# Reading a nanobody interface with a BrnT family toxin

The target was a bacterial toxin of the BrnT family, possibly a single domain of the full protein. The site of interest comprised several strands and the helices and loops beside them, and the binder was a nanobody of 123 residues.

Target sequence: MKIEFDSNKSEKNSQERGLPFDNVKAFDWQTAVIIPDVRFDYPEPRLTATGFIDERLYVICFTLIAQGISVISFRKANKREVKKYEQQKSFSR

Starting nanobody: QVQLVESGGGLVQPGGSLRLSCAASGRLSDIGSLNWVRQPPGKGLEWVSGILIRYDFAVYADSVEGRFTIIRDNDKKMVYLQMTSLKTEDTAVYYCAKDKRGGGFPFGLELSEGQGTQVTVSS

Folding the sequences together gives this model.
Amino acid sequence: MKIEFDSNKSEKNSQERGLPFDNVKAFDWQTAVIIPDVRFDYPEPRLTATGFIDERLYVICFTLIAQGISVISFRKANKREVKKYEQQKSFSR
Amino acid sequence: QVQLVESGGGLVQPGGSLRLSCAASGRLSDIGSLNWVRQPPGKGLEWVSGILIRYDFAVYADSVEGRFTIIRDNDKKMVYLQMTSLKTEDTAVYYCAKDKRGGGFPFGLELSEGQGTQVTVSS
């Protein structure tokens, strides 16, 4: 899929979190939990995906573009989000 | 609730094309995601691609990206897998599947009740 992002935001995220947005290319979409962000009236649909890169969970906030996504934010999942993900995986069986 | 039946498999040569069909018994909007999975000879199930119906957002396994395309037709309650540039490695029984409503690409895919549809890529 196509992955777009603001290079300045990616560089800032790399400096502050060690997570350049290019790393999103390794995200496992097959097992990701994707939910819409409906808390605010965004001009375009905003989605949140929780999923693995290697053996660690991450959270990506993104919008949809032709043939891909535009990354808004990218960070490690916190303990609460890890627990939520594991609960959803458990009930999906 | 919504049941799925796949069809359209066949024998093709490498480099060939084939379009698989997945017919739904009800509205596609009642499904969170629709997915294609396959079982190669002597192997387990392998996820191929999926689409979030509400957002028309499709994702593909790395092995098929750029060669396979999900196409949906809400009026006919059909989802297609358009396969091109087929390789011998694509030989498998293909199933369509839906998620159990977990909000995104699913963990507990419900395979169709059918036998799957055989795709054989051979010279």

All structures, and all judgements of whether a mutation strengthened, weakened or preserved binding, were computed rather than measured. Residues are numbered sequentially along each chain, without an antibody numbering scheme. Each variant was made from, and compared with, the best design up to that point, called the current lead.

## CDR2 and CDR3 of the binder

The starting nanobody could not be placed reliably on the target, so its contacts were unknown. The first mutation, Y55N, replaced a CDR2 tyrosine with a small amide. Under Y55N, the interface was predicted to become weaker. The placement stayed uncertain, leaving no contacts to explain why.

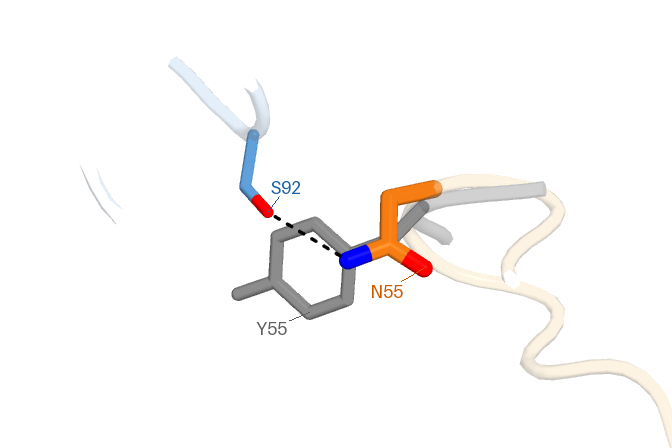
Y55N near target S92, with the old binder laid onto the new pose, the old side chain gray, the new one orange and the target blue. Throughout, dashed lines are the polar contacts of just the one model drawn; a bond that most other predictions lack is treated as absent in the text.

Y55L exchanged the same tyrosine for a hydrophobic side chain without a ring. With leucine introduced, the predicted affinity fell. There was again no dependable pose, although the two results together suggested that the ring mattered.

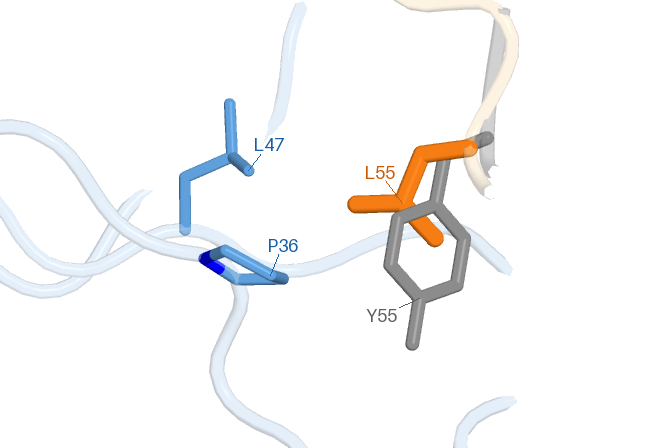
Y55L near target P36 and L47, with the old binder laid onto the new pose.

K100R swapped one positive side chain for another in CDR3, where the lysine had no known partner. Computed affinity following K100R stayed about level with the current lead. The pose remained unresolved, and the lysine was kept.

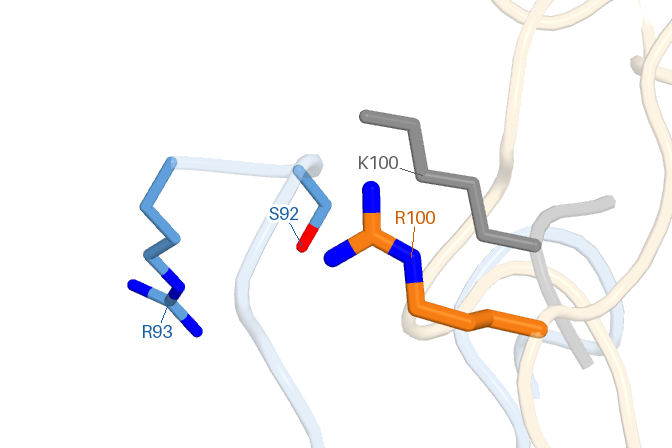
K100R beside target S92 and R93.

F57L replaced a CDR2 phenylalanine, also without assigned contacts, with the smaller leucine. It appeared to impair modelled binding. No reliable structure emerged to show the cause.

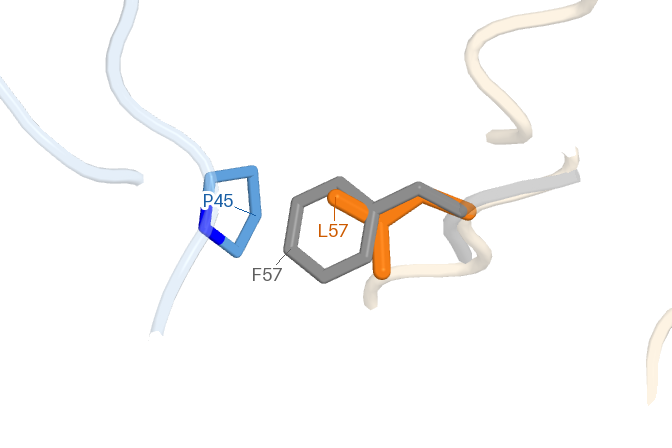
F57L near target P45, with the old binder laid onto the new pose.

K100S removed both the charge and most of the length of the CDR3 lysine. When modelled, it appeared to leave binding unaffected, and it was not adopted. Since arginine and serine fared alike, this side chain probably contributed little, at least in these poorly placed designs.

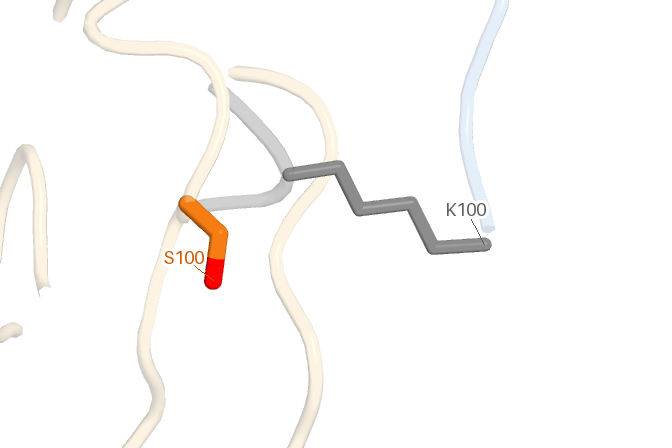
K100S, with the old binder laid onto the new pose and no target residue close enough to draw.

F57H put a smaller, more polar ring in place of the CDR2 phenylalanine. In its presence, predicted binding appeared diminished. The pose was too doubtful to interpret, and the starting design remained the current lead.

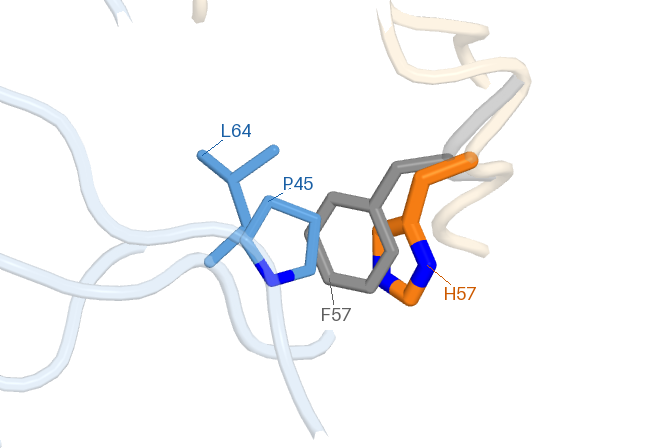
F57H near target P45 and L64, with the old binder laid onto the new pose.

## Binder position 103 and the face of CDR2

G103Y added a large aromatic side chain three residues past binder K100, at a glycine with no established contacts. Under G103Y, the interface was predicted to become stronger, and this variant became the current lead. The nanobody now had a credible pose, with Y103 resting against target I35. The ring probably supplied packing that glycine could not, and it may also have stiffened a flexible run of glycines.

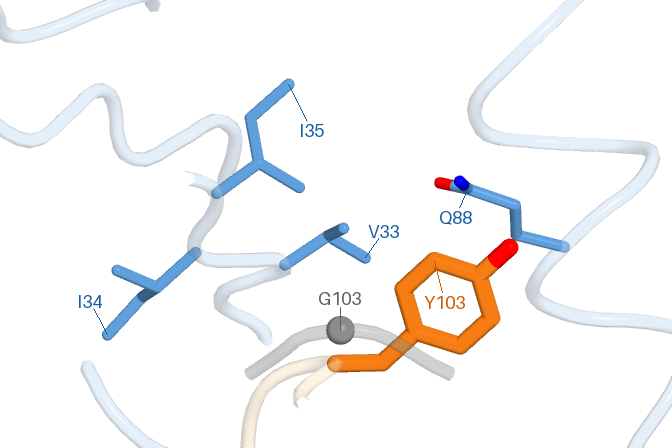
G103Y with target V33, I34, I35 and Q88.

V59I lengthened by one carbon a CDR2 valine that lay against target W29. With V59I introduced, the predicted affinity held roughly steady. Isoleucine touched target M1 as well as W29, while binder Y55 lost its contact with target P36. The gain and loss may have offset each other, and valine stayed.

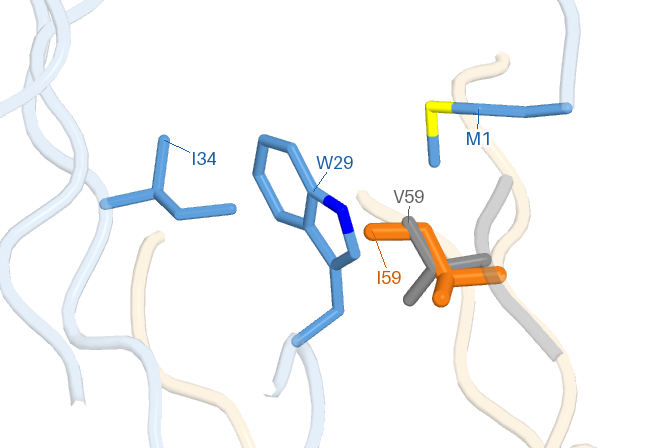
V59I with target M1, W29 and I34.

F57E placed a negative charge where the phenylalanine had nestled among target M1, W29, F62, L64 and I69. Relative to the current lead, computed affinity decreased sharply. The variant could no longer be placed with confidence. A carboxylate is costly to strip of water, and this hydrophobic pocket probably offered little in return.

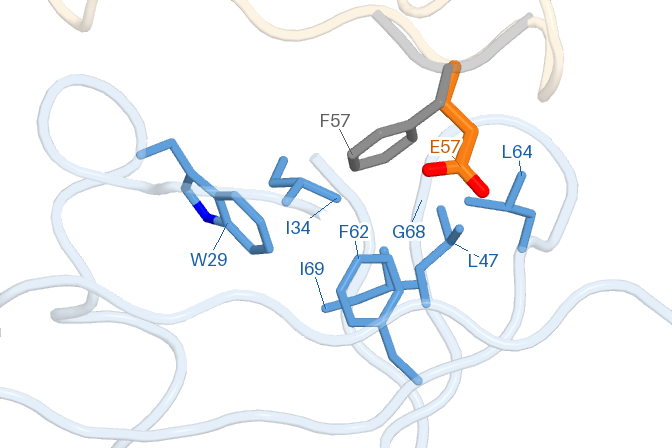
F57E laid onto the earlier design's pose, among target W29, I34, L47, F62, L64, G68 and I69.

Y103Q replaced the ring that touched target I35 with a flexible, polar side chain. The mutation appeared to impair modelled binding, and the pose became uncertain again. Having a long side chain here was apparently insufficient, which pointed to a need for the ring's broad surface.

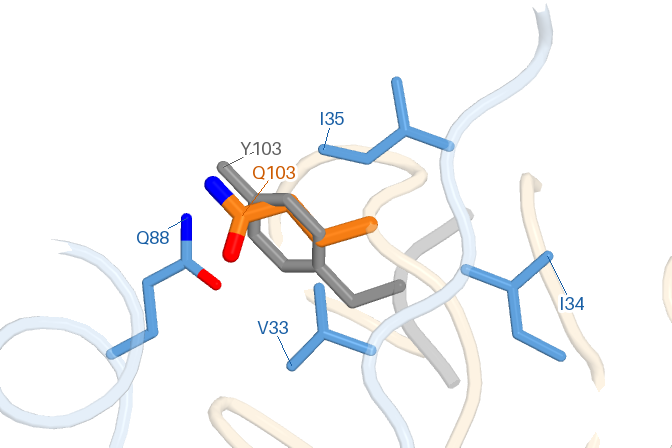
Y103Q with target V33, I34, I35 and Q88.

Y55L was made again, now in a design where the tyrosine lay against target P36, P45, L47 and L64. Modelled in this setting, it appeared to impair binding severely. No trustworthy pose survived. Although hydrophobic, leucine probably lacked the reach and flat shape to cover this patch.

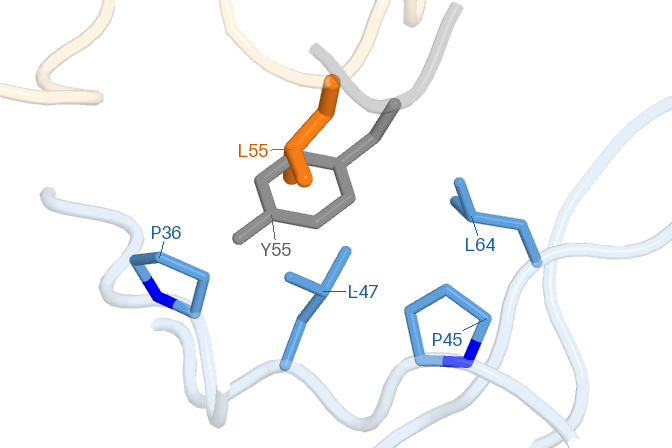
Y55L with target P36, P45, L47 and L64.

Y55A cut the tyrosine on that same patch down to a methyl group. In its presence, predicted binding appeared greatly diminished, and the placement was unreliable. Lost ring packing was the likely cause, consistent with the leucine and asparagine variants.

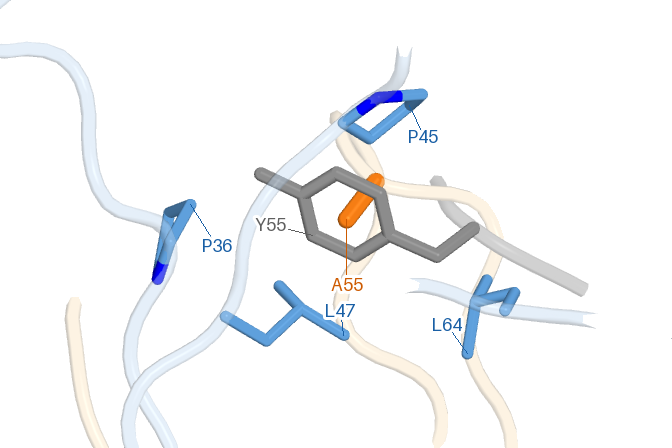
Y55A with target P36, P45, L47 and L64.

## The target's I34 strand and the neighbouring pocket

G32Y introduced tyrosine in CDR1, where glycine had made no consistent contact with the target. Under G32Y, the interface was predicted to become stronger, so the current lead now carried both G32Y and G103Y. Y32 formed a hydrogen bond to the backbone of target I34, while binder Y55 lost contact with target P36. Tyrosine was probably long and rigid enough to hold its hydroxyl against the strand.

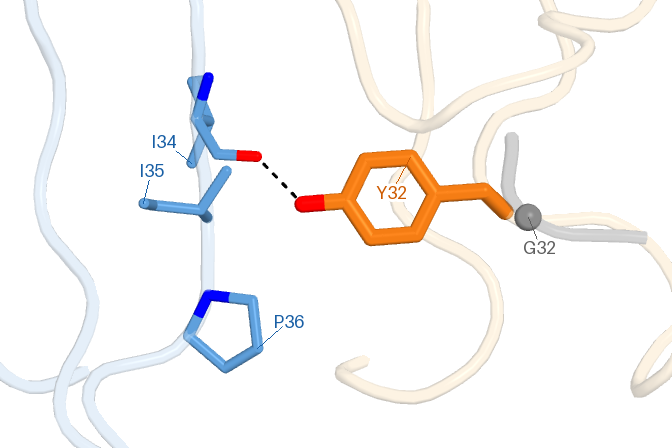
G32Y with target I34, I35 and P36.

Y32S kept a hydroxyl but shortened the side chain that had reached the backbone of target I34. With serine introduced, the predicted affinity fell steeply. Serine found no lasting partner, although binder Y55 regained target P36. The hydroxyl presumably sat too far away to make the bond.

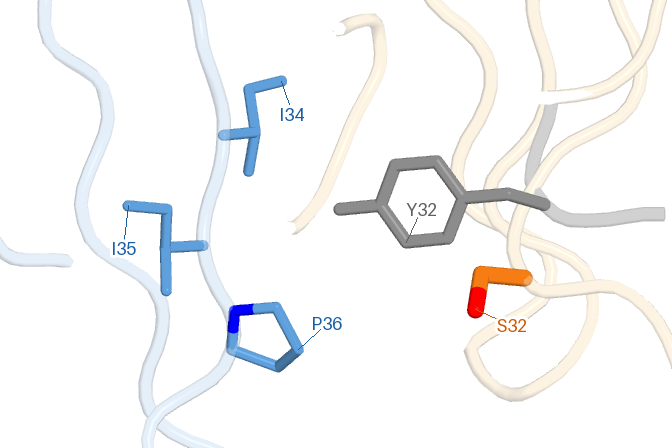
Y32S with target I34, I35 and P36.

F57I substituted a branched aliphatic side chain for the ring among target M1, W29, F62, L64 and I69. Computed affinity following F57I dropped far below that of the current lead, and the pose became indeterminate. Together with the earlier leucine result, this suggested that the pocket selected for shape as well as hydrophobicity.

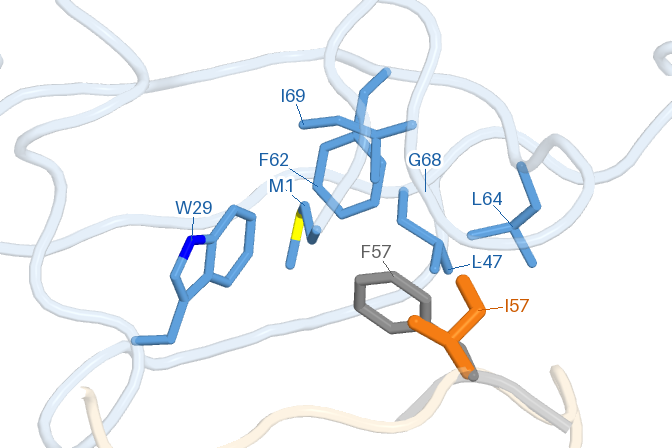
F57I laid onto the earlier design's pose, among target M1, W29, L47, F62, L64, G68 and I69.

Y32A removed both the ring and the hydroxyl from the residue bonded to target I34. It appeared to impair modelled binding. Alanine made no persistent contact, so the missing hydrogen bond was again a likely reason. The contacts did not explain why it cost less than serine.

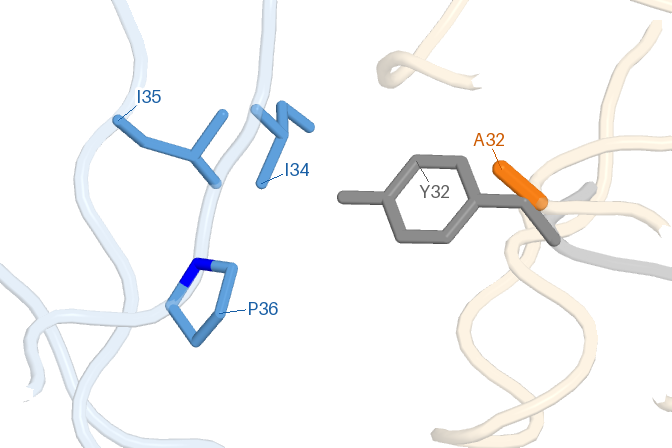
Y32A with target I34, I35 and P36.

F57Y added only a hydroxyl to the ring in the pocket lined by target M1, W29, F62, L64 and I69. When modelled, it appeared to impair binding severely, and no reliable pose remained. The pocket may have lacked either room for the hydroxyl or a hydrogen-bonding partner for it.

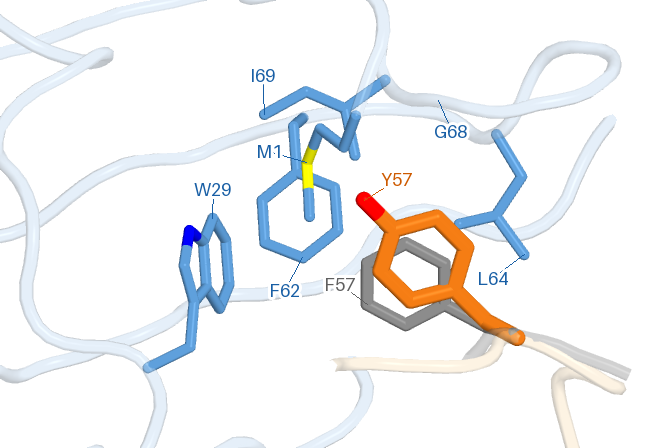
F57Y laid onto the earlier design's pose, among target M1, W29, F62, L64, G68 and I69.

Y103F removed the hydroxyl from a tyrosine that, in the current lead, leaned on target Q88. In its presence, predicted binding appeared greatly enhanced, and the mutation was carried forward. The pose shifted: F103 lay against target W29, Q30 and I34, and its backbone hydrogen-bonded to that of target A32. Binder R101 also gained a backbone-to-backbone hydrogen bond with target I34 and a contact with target Q88. The less polar ring may have settled more readily into these surroundings, drawing the two main chains close enough to pair.

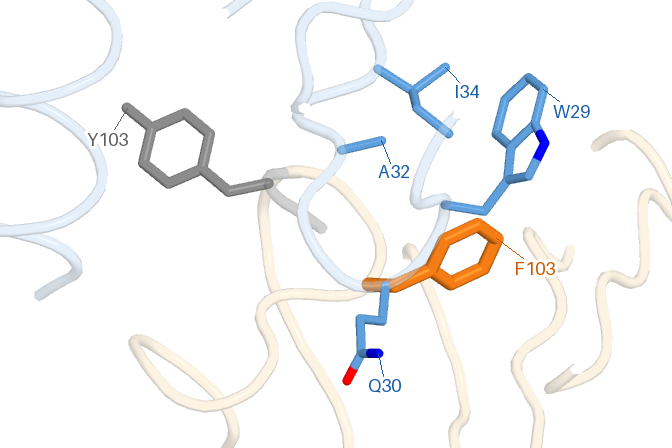
Y103F with target W29, Q30, A32 and I34, with the old binder laid onto the new pose.

Y32V put a short, branched side chain in place of the tyrosine, which still bonded to the backbone of target I34. Under Y32V, the interface was predicted to become much weaker. Valine made no stable contact, although binder R101 gained a hydrogen bond to the backbone of target Q88. Like the other small residues at position 32, valine probably could not bridge the gap to the strand.

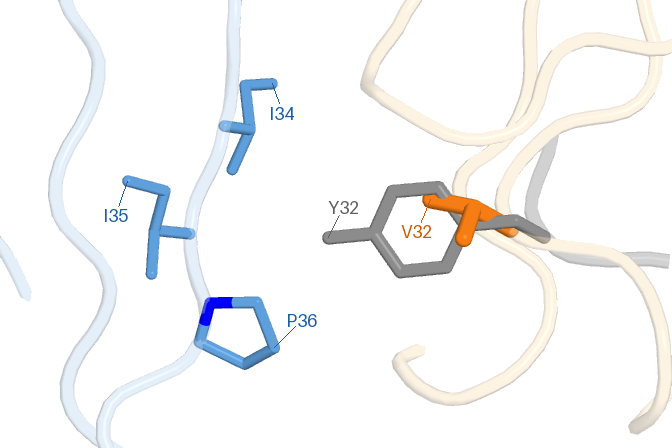
Y32V with target I34, I35 and P36.

## The whole interface

The best design overall carried G32Y and G103F, the latter by way of tyrosine. It ranked far above the start in predicted binding, and its modelled interface was well defined.

Final nanobody: QVQLVESGGGLVQPGGSLRLSCAASGRLSDIYSLNWVRQPPGKGLEWVSGILIRYDFAVYADSVEGRFTIIRDNDKKMVYLQMTSLKTEDTAVYYCAKDKRGFGFPFGLELSEGQGTQVTVSS

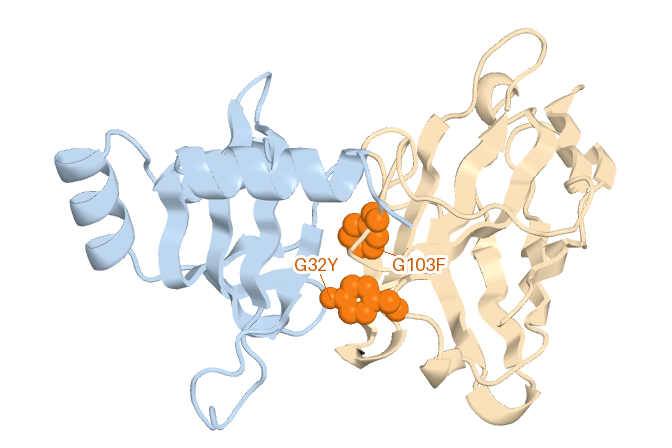
The final complex, with the target pale blue, the binder pale orange and the side chains that differ from the start as orange spheres.

Several supporting contacts surrounded the aromatic positions. Binder W47 and F105 touched target Q30, with which F105 also shared a backbone hydrogen bond. Binder L52 lay against target I34, binder F107 met target K89, and binder E65 hydrogen-bonded to the backbone of target M1. These binder residues were never mutated, so their individual importance remained untested.

The predictions favored a binder that covered the target's hydrophobic surface with rings and hydrogen-bonded to its backbone around A32 and I34. In CDR2, that meant phenylalanine at 57 for the pocket around target W29, F62 and I69, and tyrosine at 55 for target P45, L47 and L64. At binder position 32 they favored tyrosine, with the reach to bond to the strand. At 103 they favored phenylalanine, accompanied by backbone pairing through binder residues 101 and 103. In the backgrounds tested, binder position 59 tolerated isoleucine, and position 100 tolerated arginine or serine.

The predictions argued against short side chains at binder position 32, non-aromatic ones at 55, glycine or glutamine at 103, and aliphatic, polar or charged replacements at 57. They also argued against treating aromatic residues as interchangeable: at both 57 and 103, phenylalanine was strongly favored over tyrosine.